User: A tryptophan sits on a helix of RecU, the Holliday junction resolvase of an unclassified Mycoplasma, facing the strands of a 69-residue minibinder.

Target: MWVWKKRLNSGLWWELIINQTIRLYQDQKVALIHKLALETKIFKTERAKPFKRVTNALIFARSRADYYGLFQGRFIAFEAKSTIKNSWAVNQIKPHQLKYLLEVEQLGGISFCLVAFLTQTRFFVVPMTFLRQNRQSVYSLVQIEKVACETSLRYPGYLDLLSCVKKLTWHSSD

Starting binder: MQIEVKREKAKALLEALDAYFEKLGYQLSQLGDPDAGARHVFVNAFPSDSDEDDEDAEPPFQIFIEIRD

The predicted pose of the binder on its target:
Amino acid sequence: MWVWKKRLNSGLWWELIINQTIRLYQDQKVALIHKLALETKIFKTERAKPFKRVTNALIFARSRADYYGLFQGRFIAFEAKSTIKNSWAVNQIKPHQLKYLLEVEQLGGISFCLVAFLTQTRFFVVPMTFLRQNRQSVYSLVQIEKVACETSLRYPGYLDLLSCVKKLTWHSSD
Amino acid sequence: MQIEVKREKAKALLEALDAYFEKLGYQLSQLGDPDAGARHVFVNAFPSDSDEDDEDAEPPFQIFIEIRD
């Protein structure tokens, strides 16, 4: 059970892990990956001293992919999704996001969905072959484990994401 | 800092870390739940007086806990 303390929420932890991962890759000069900024329109706030908390907003950006970049001369794009349950809802990927990832793959790029099971601290690179043919709305961790490449969380808090990405490019080149 | 602990002892370790750091003036943030089958637990310790507006604040301690079965 998650012990309640004054701490980052699960979404901020996921963002922290990804940011540390892509920064490490840039520092090591092995991949250049950026996060696409989202535009929002704020409708409602509440007082949360010393600031205001946004309680209602419209997201204008029709994000094609949350993350994009370059790895070994290939364009890479992916969505990052998370759950605190032991199951993941595939419909977290919006139709526009899925369409973009498919277009990237069709044009010879590398695309996938990076899925975090945050309470289990398990992370998966879900390939487009699964996402294209997915018929269920919700998949358990055990089901995802069978169809996805598990990536490892390494000290001090980054993912060994590129080992899974290499497997995707290896199959396509053969 | 990296620590390894058996799953059945992980909750006690996390409670001890929380108490230890609270006594030193730190608050903890935790990712991962040993009782939910987590293989790792991340802990960031922040000074209790740190403000979310402090743009230069970084956690002074990151504790990476590997859970053994």

How should I read the effects of replacements in this binder?

Model: As predictions, since every structure and binding effect here is computed rather than measured. That tryptophan is the target's W13. Each mutant is built on the current lead and compared with it.

User: Binder K11, on helix 1, has no steady target contact, while N44, on strand 3, rests against target W13. Is binding impaired by K11→D + N44→R?

Model: Not at all; predicted binding is enhanced, and this becomes the current lead. The pose shifts, and R44 lies against target W13 and L16, while D11 has no steady partner. Arginine's reach may help, but neither replacement is isolated.

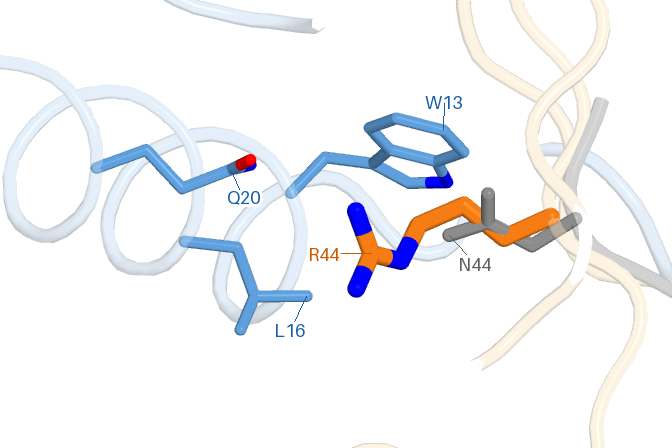
N44→R near target W13, L16 and Q20, with the old side chain gray, the new one orange and target residues blue. Dashes in these pictures mark polar contacts in a single prediction; some don't hold up in repeat predictions, and the text doesn't count them.

User: Binder S29, on strand 2, hydrogen-bonds to target W13, and H40, on strand 3, bonds through its backbone to target T121. Does S29→V + H40→E gain or lose affinity?

Model: It loses a great deal of predicted affinity. V29 touches target R7 and W13 but has no hydroxyl to bond with, while E40 keeps the backbone bond. The missing hydroxyl or the added charge could be responsible.

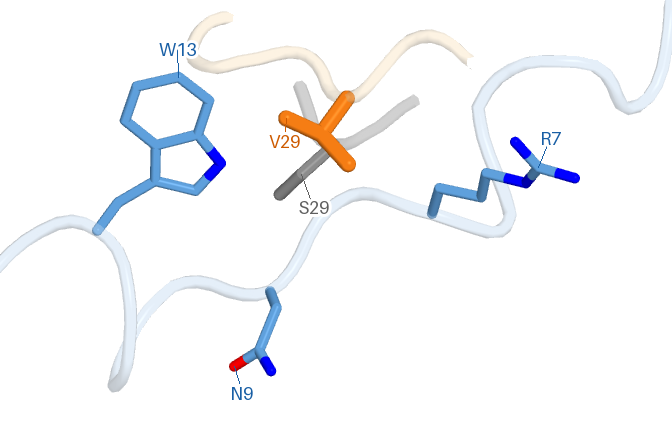
S29→V beside target R7, N9 and W13.

User: Binder L31, on strand 2, nestles against target W13, L118 and T121. The loop residue G32 grazes target W4, L118, T119 and T121. Would skipping L31→F + G32→Q mean missing a better binder?

Model: No, predicted binding declines sharply. The mutant cannot be placed on the target with confidence. Both replacements add bulk, so crowding is plausible.

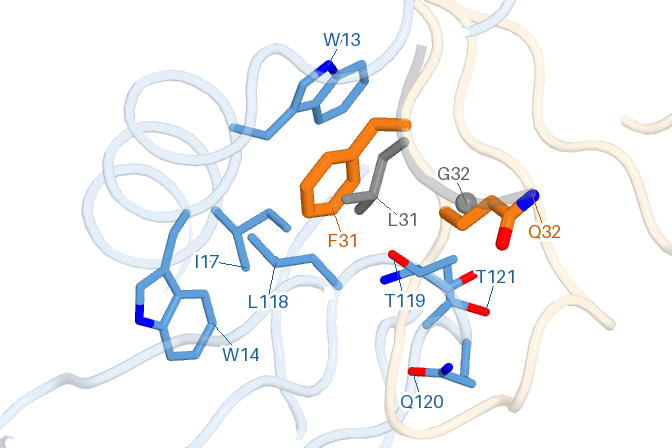
L31→F + G32→Q laid onto the current lead's pose, near target W13, L118, T119 and T121.

User: Binder Q30, on strand 2, leans on target W4. What does Q30→T do to affinity?

Model: It raises predicted affinity, giving a new current lead. T30 keeps the W4 contact, pairs its backbone with target R7 and N9, and hydrogen-bonds to target W13. On helix 1, binder D11 now bonds to target W4, and E15 to the backbone of target V3. Beta-branched threonine favors strands, which may steady this edge against the target's N-terminal segment.

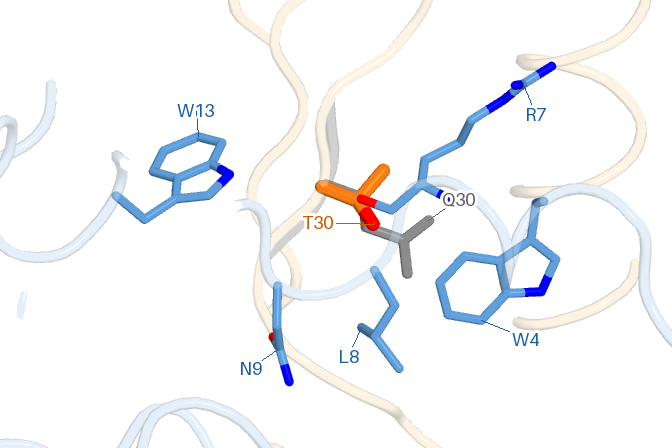
Q30→T among target W4, R7, L8, N9 and W13.

User: Besides those bonds, binder D11 touches target W2, and E15 touches target W2 and V3 and bonds to the W4 backbone. Any binding benefit from D11→K + E15→R?

Model: None; the pair is a predicted liability. The pose shifts, K11 keeps only the W2 contact, and R15 just brushes target M1. Positive side chains probably cannot replace the acids as hydrogen-bond acceptors.

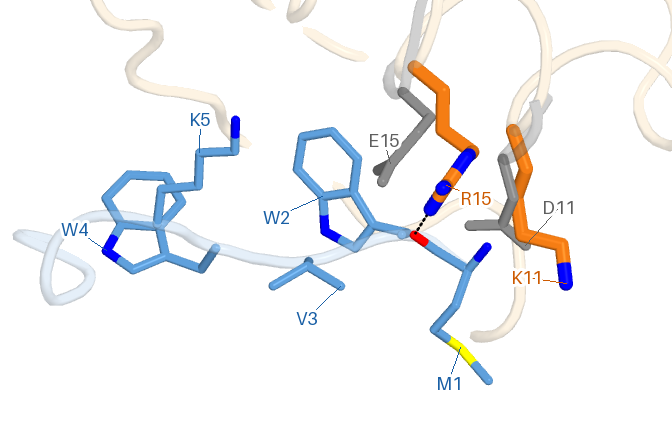
D11→K + E15→R along target M1, W2, V3, W4 and K5.

User: Also on helix 1, binder L14 and D18 both meet target W4, and D18 forms a salt bridge with target R7. Is binding impaired by L14→F + D18→S?

Model: Yes, it is predicted to be impaired. F14 touches target V3 and W4, but S18 hardly reaches R7, and binder E15 loses contacts. The lost charge pair may matter, as may the larger ring.

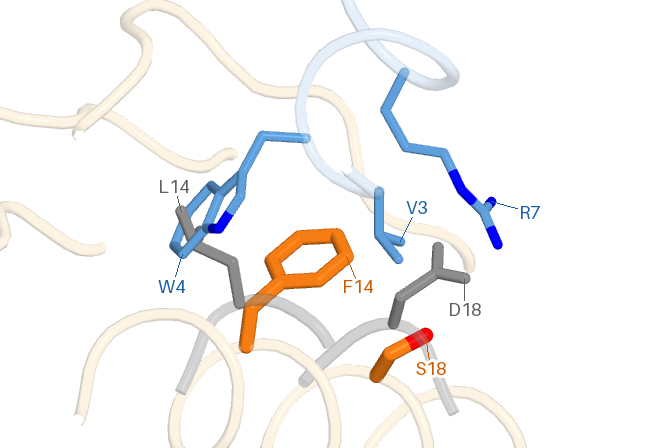
L14→F + D18→S near target V3, W4 and R7.

User: Back to binder D11, which touches target W2 and bonds to W4. Does D11→P gain or lose affinity?

Model: It loses affinity in the prediction. P11 only skims W2, and binder E15 loses its bonds to the target backbone. Proline lacks the carboxylate and may also distort the helix.

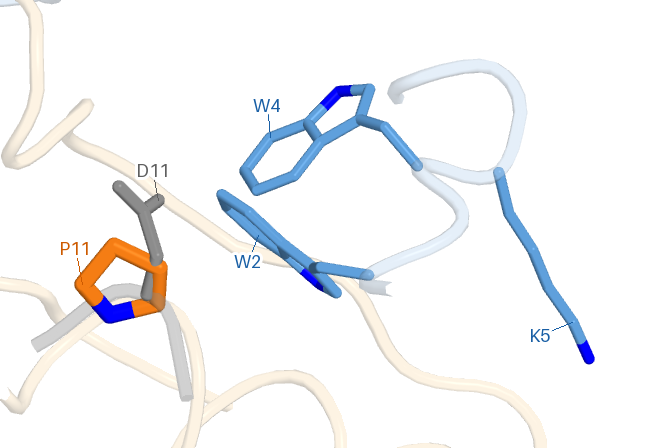
D11→P near target W2, W4 and K5.

User: Binder L14 rests on target W4, and E15 holds target W2, V3 and W4. Would leaving out L14→Y + E15→D cost me a better binder?

Model: No, modelled binding declines. Y14 still meets W4, but D15 scarcely touches W2, and binder D18 loses its salt bridge. Aspartate may be too short to reach the target backbone, though tyrosine could share the blame.

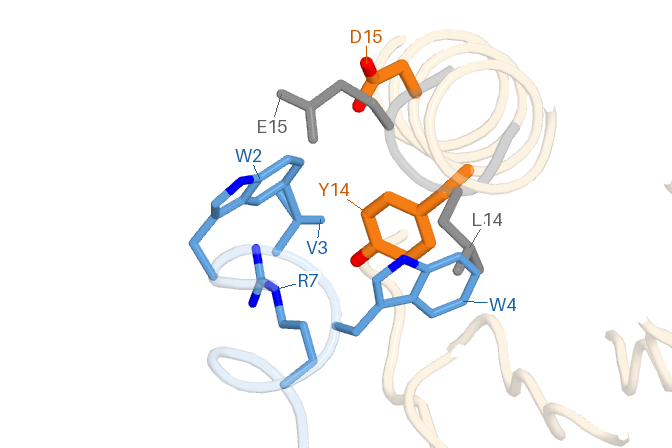
L14→Y + E15→D near target W2, V3, W4 and R7.

User: Binder L28, on strand 2, makes glancing contact with target R7. What does L28→I do to affinity?

Model: Nothing meaningful; predicted affinity holds steady, and the current lead stays. I28 sits more closely against R7, while binder F42 and F64 lose contact with target T121 and P156, respectively. Either aliphatic shape seems acceptable.

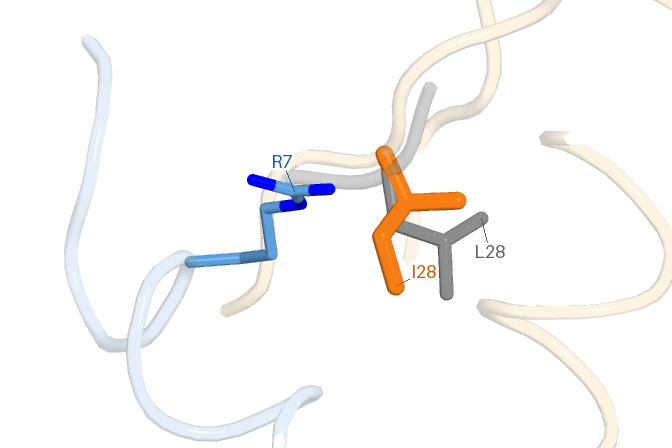
L28→I beside target R7.

User: Binder D18 touches target W4 and pairs with R7, while L31 meets target W13, L118 and T121. Any binding benefit from D18→N + L31→Y?

Model: None; the predicted penalty is large. N18 keeps W4 but loses the salt bridge, and Y31 retains only W13. Both mutants with a ring at binder position 31 fare very poorly, suggesting limited room, though each carries a second replacement.

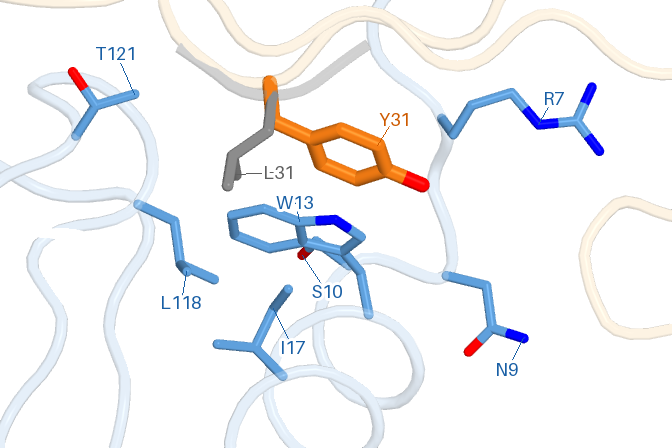
L31→Y near target W13, L118 and T121.

User: Binder V43, on strand 3, has only slight contact with target W13. Is binding impaired by V43→I?

Model: Yes, computed binding is impaired. I43 is just as peripheral, yet binder D11 loses its bond to target W4, and E15 its hold on V3. The local contacts don't explain this.

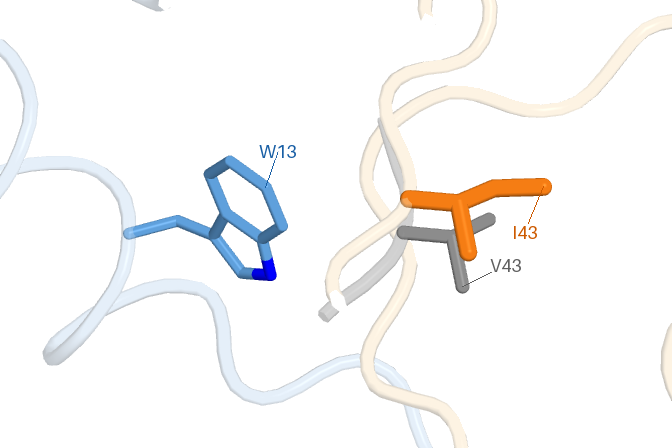
V43→I near target W13.

User: Binder D33, in a loop, forms a salt bridge with target K5, touches L8 and pairs backbones with T119. Does D33→M gain or lose affinity?

Model: It is expected to lose affinity. M33 keeps the backbone pairing and lies against T119, but the salt bridge disappears and the pose shifts. The acid probably helps position the target's N-terminal segment.

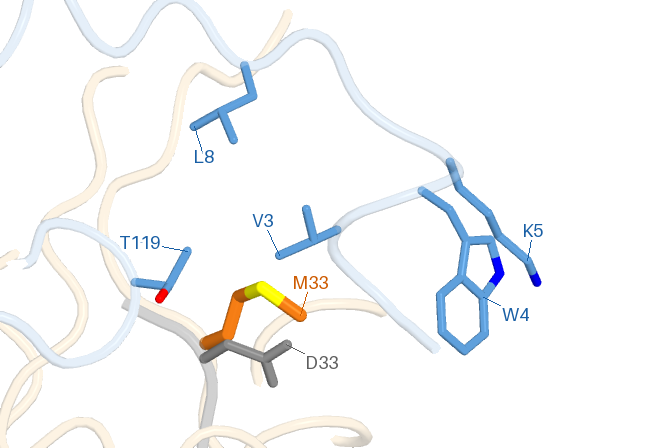
D33→M near target W4, K5, L8 and T119.

User: Binder D11 engages target W2 and W4, and F42, on strand 3, contacts target W13, T121 and L153. If I drop D11→K + F42→N, do I miss a better binder?

Model: No, predicted binding falls steeply. In a shifted pose, K11 bonds to the W2 backbone instead of W4, and N42 bonds to W13 but leaves T121 and L153. A small polar residue probably suits this greasy patch poorly, although K11 may contribute.

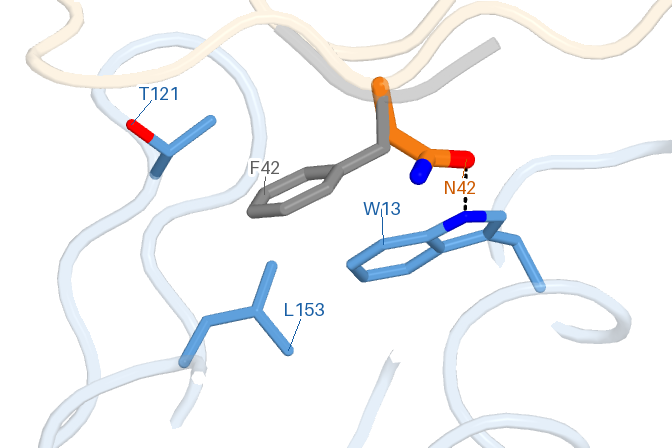
F42→N among target W13, T121 and L153.

User: Binder R44 stretches across target W13 and L16. What does R44→L do to affinity?

Model: It lowers predicted affinity drastically, and no reliable pose emerges. Hydrophobicity alone evidently isn't enough. Since the starting asparagine also touches W13, this position may prefer a polar tip or tolerate leucine's shape poorly.

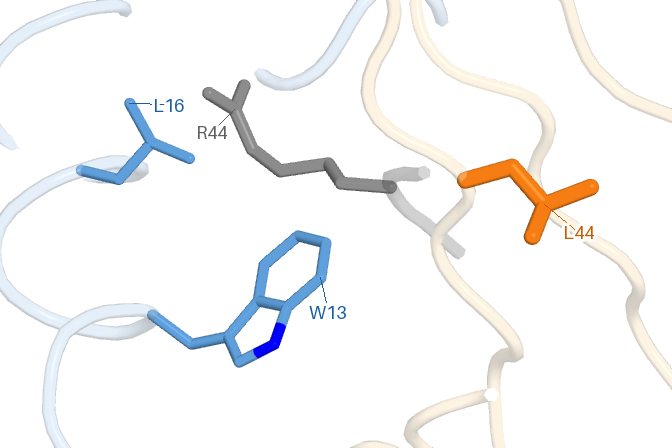
R44→L laid onto the current lead's pose, beside target W13 and L16.

User: Binder R39, in a loop, forms a salt bridge with target E150, lies against the like-charged R122 and bonds through its backbone to T121. Any binding benefit from R39→F?

Model: None; it is a predicted liability. F39 merely brushes target Q120 and T121, and helix 1 loses bonds too. The salt bridge and packing seem to outweigh any repulsion from R122.

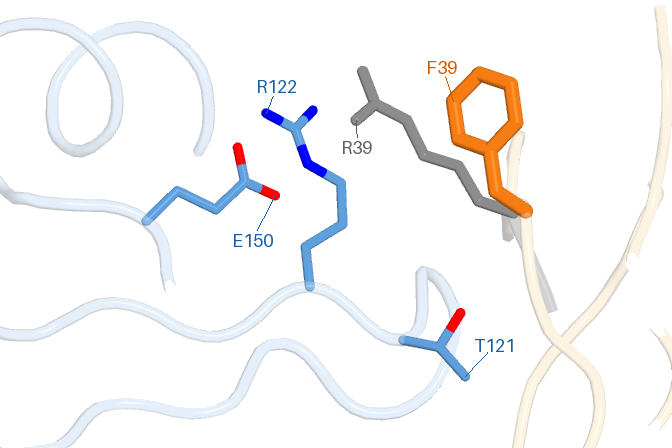
R39→F near target T121, R122 and E150.

User: Binder F42 sits against target W13, T121 and L153. Is binding impaired by F42→L?

Model: Not at all; predicted binding is enhanced, making this the current lead. L42 keeps W13 and L153 and exchanges T121 for target I17. Binder L31 gains contact with target S10, and H40 with L153. Leucine stays hydrophobic, unlike asparagine, and its smaller size may let the surfaces settle together.

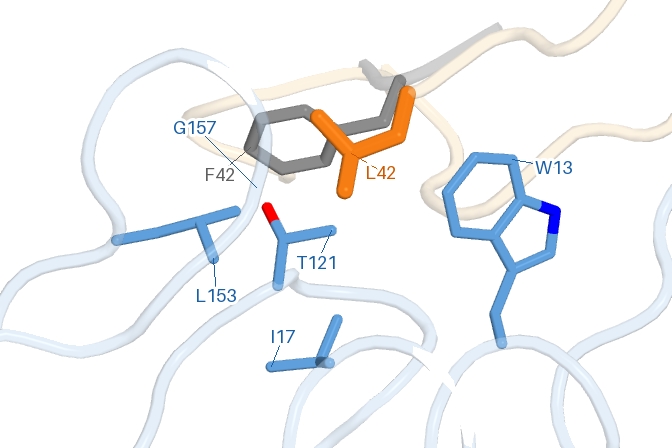
F42→L among target W13, I17, T121 and L153.

User: Which design comes out best overall?

Model: The one carrying K11→D + Q30→T + F42→L + N44→R. Its predicted binding is far better than the starting binder's, with a confidently modelled interface.

Final binder: MQIEVKREKADALLEALDAYFEKLGYQLSTLGDPDAGARHVLVRAFPSDSDEDDEDAEPPFQIFIEIRD

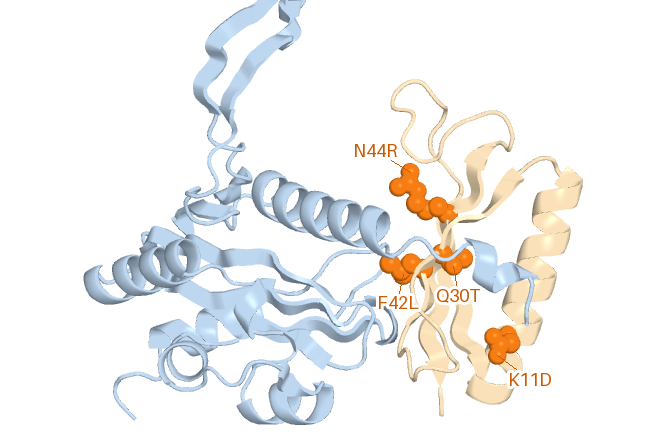
The final complex, with the target pale blue, the binder pale orange and the replaced side chains as orange spheres.

User: So what does this target want from a binder?

Model: Around target W13, the predictions favor leucines at binder positions 31 and 42, a hydrogen-bonding serine at 29 and a long, polar-tipped arginine at 44. Threonine at 30 suits pairing with the target backbone at R7 and N9.

Along the target's N-terminal segment, they favor acids on the binder: D11 for target W4, E15 for the V3 and W4 backbone, D18 for R7 and D33 for K5. Elsewhere, binder R39 supplies a positive partner for target E150.

They disfavor removing those charges, proline at 11, isoleucine at 43 and leucine at 44. Rings at 14 or 31, valine at 29 and asparagine at 42 also look unfavorable, though those appear only alongside other replacements.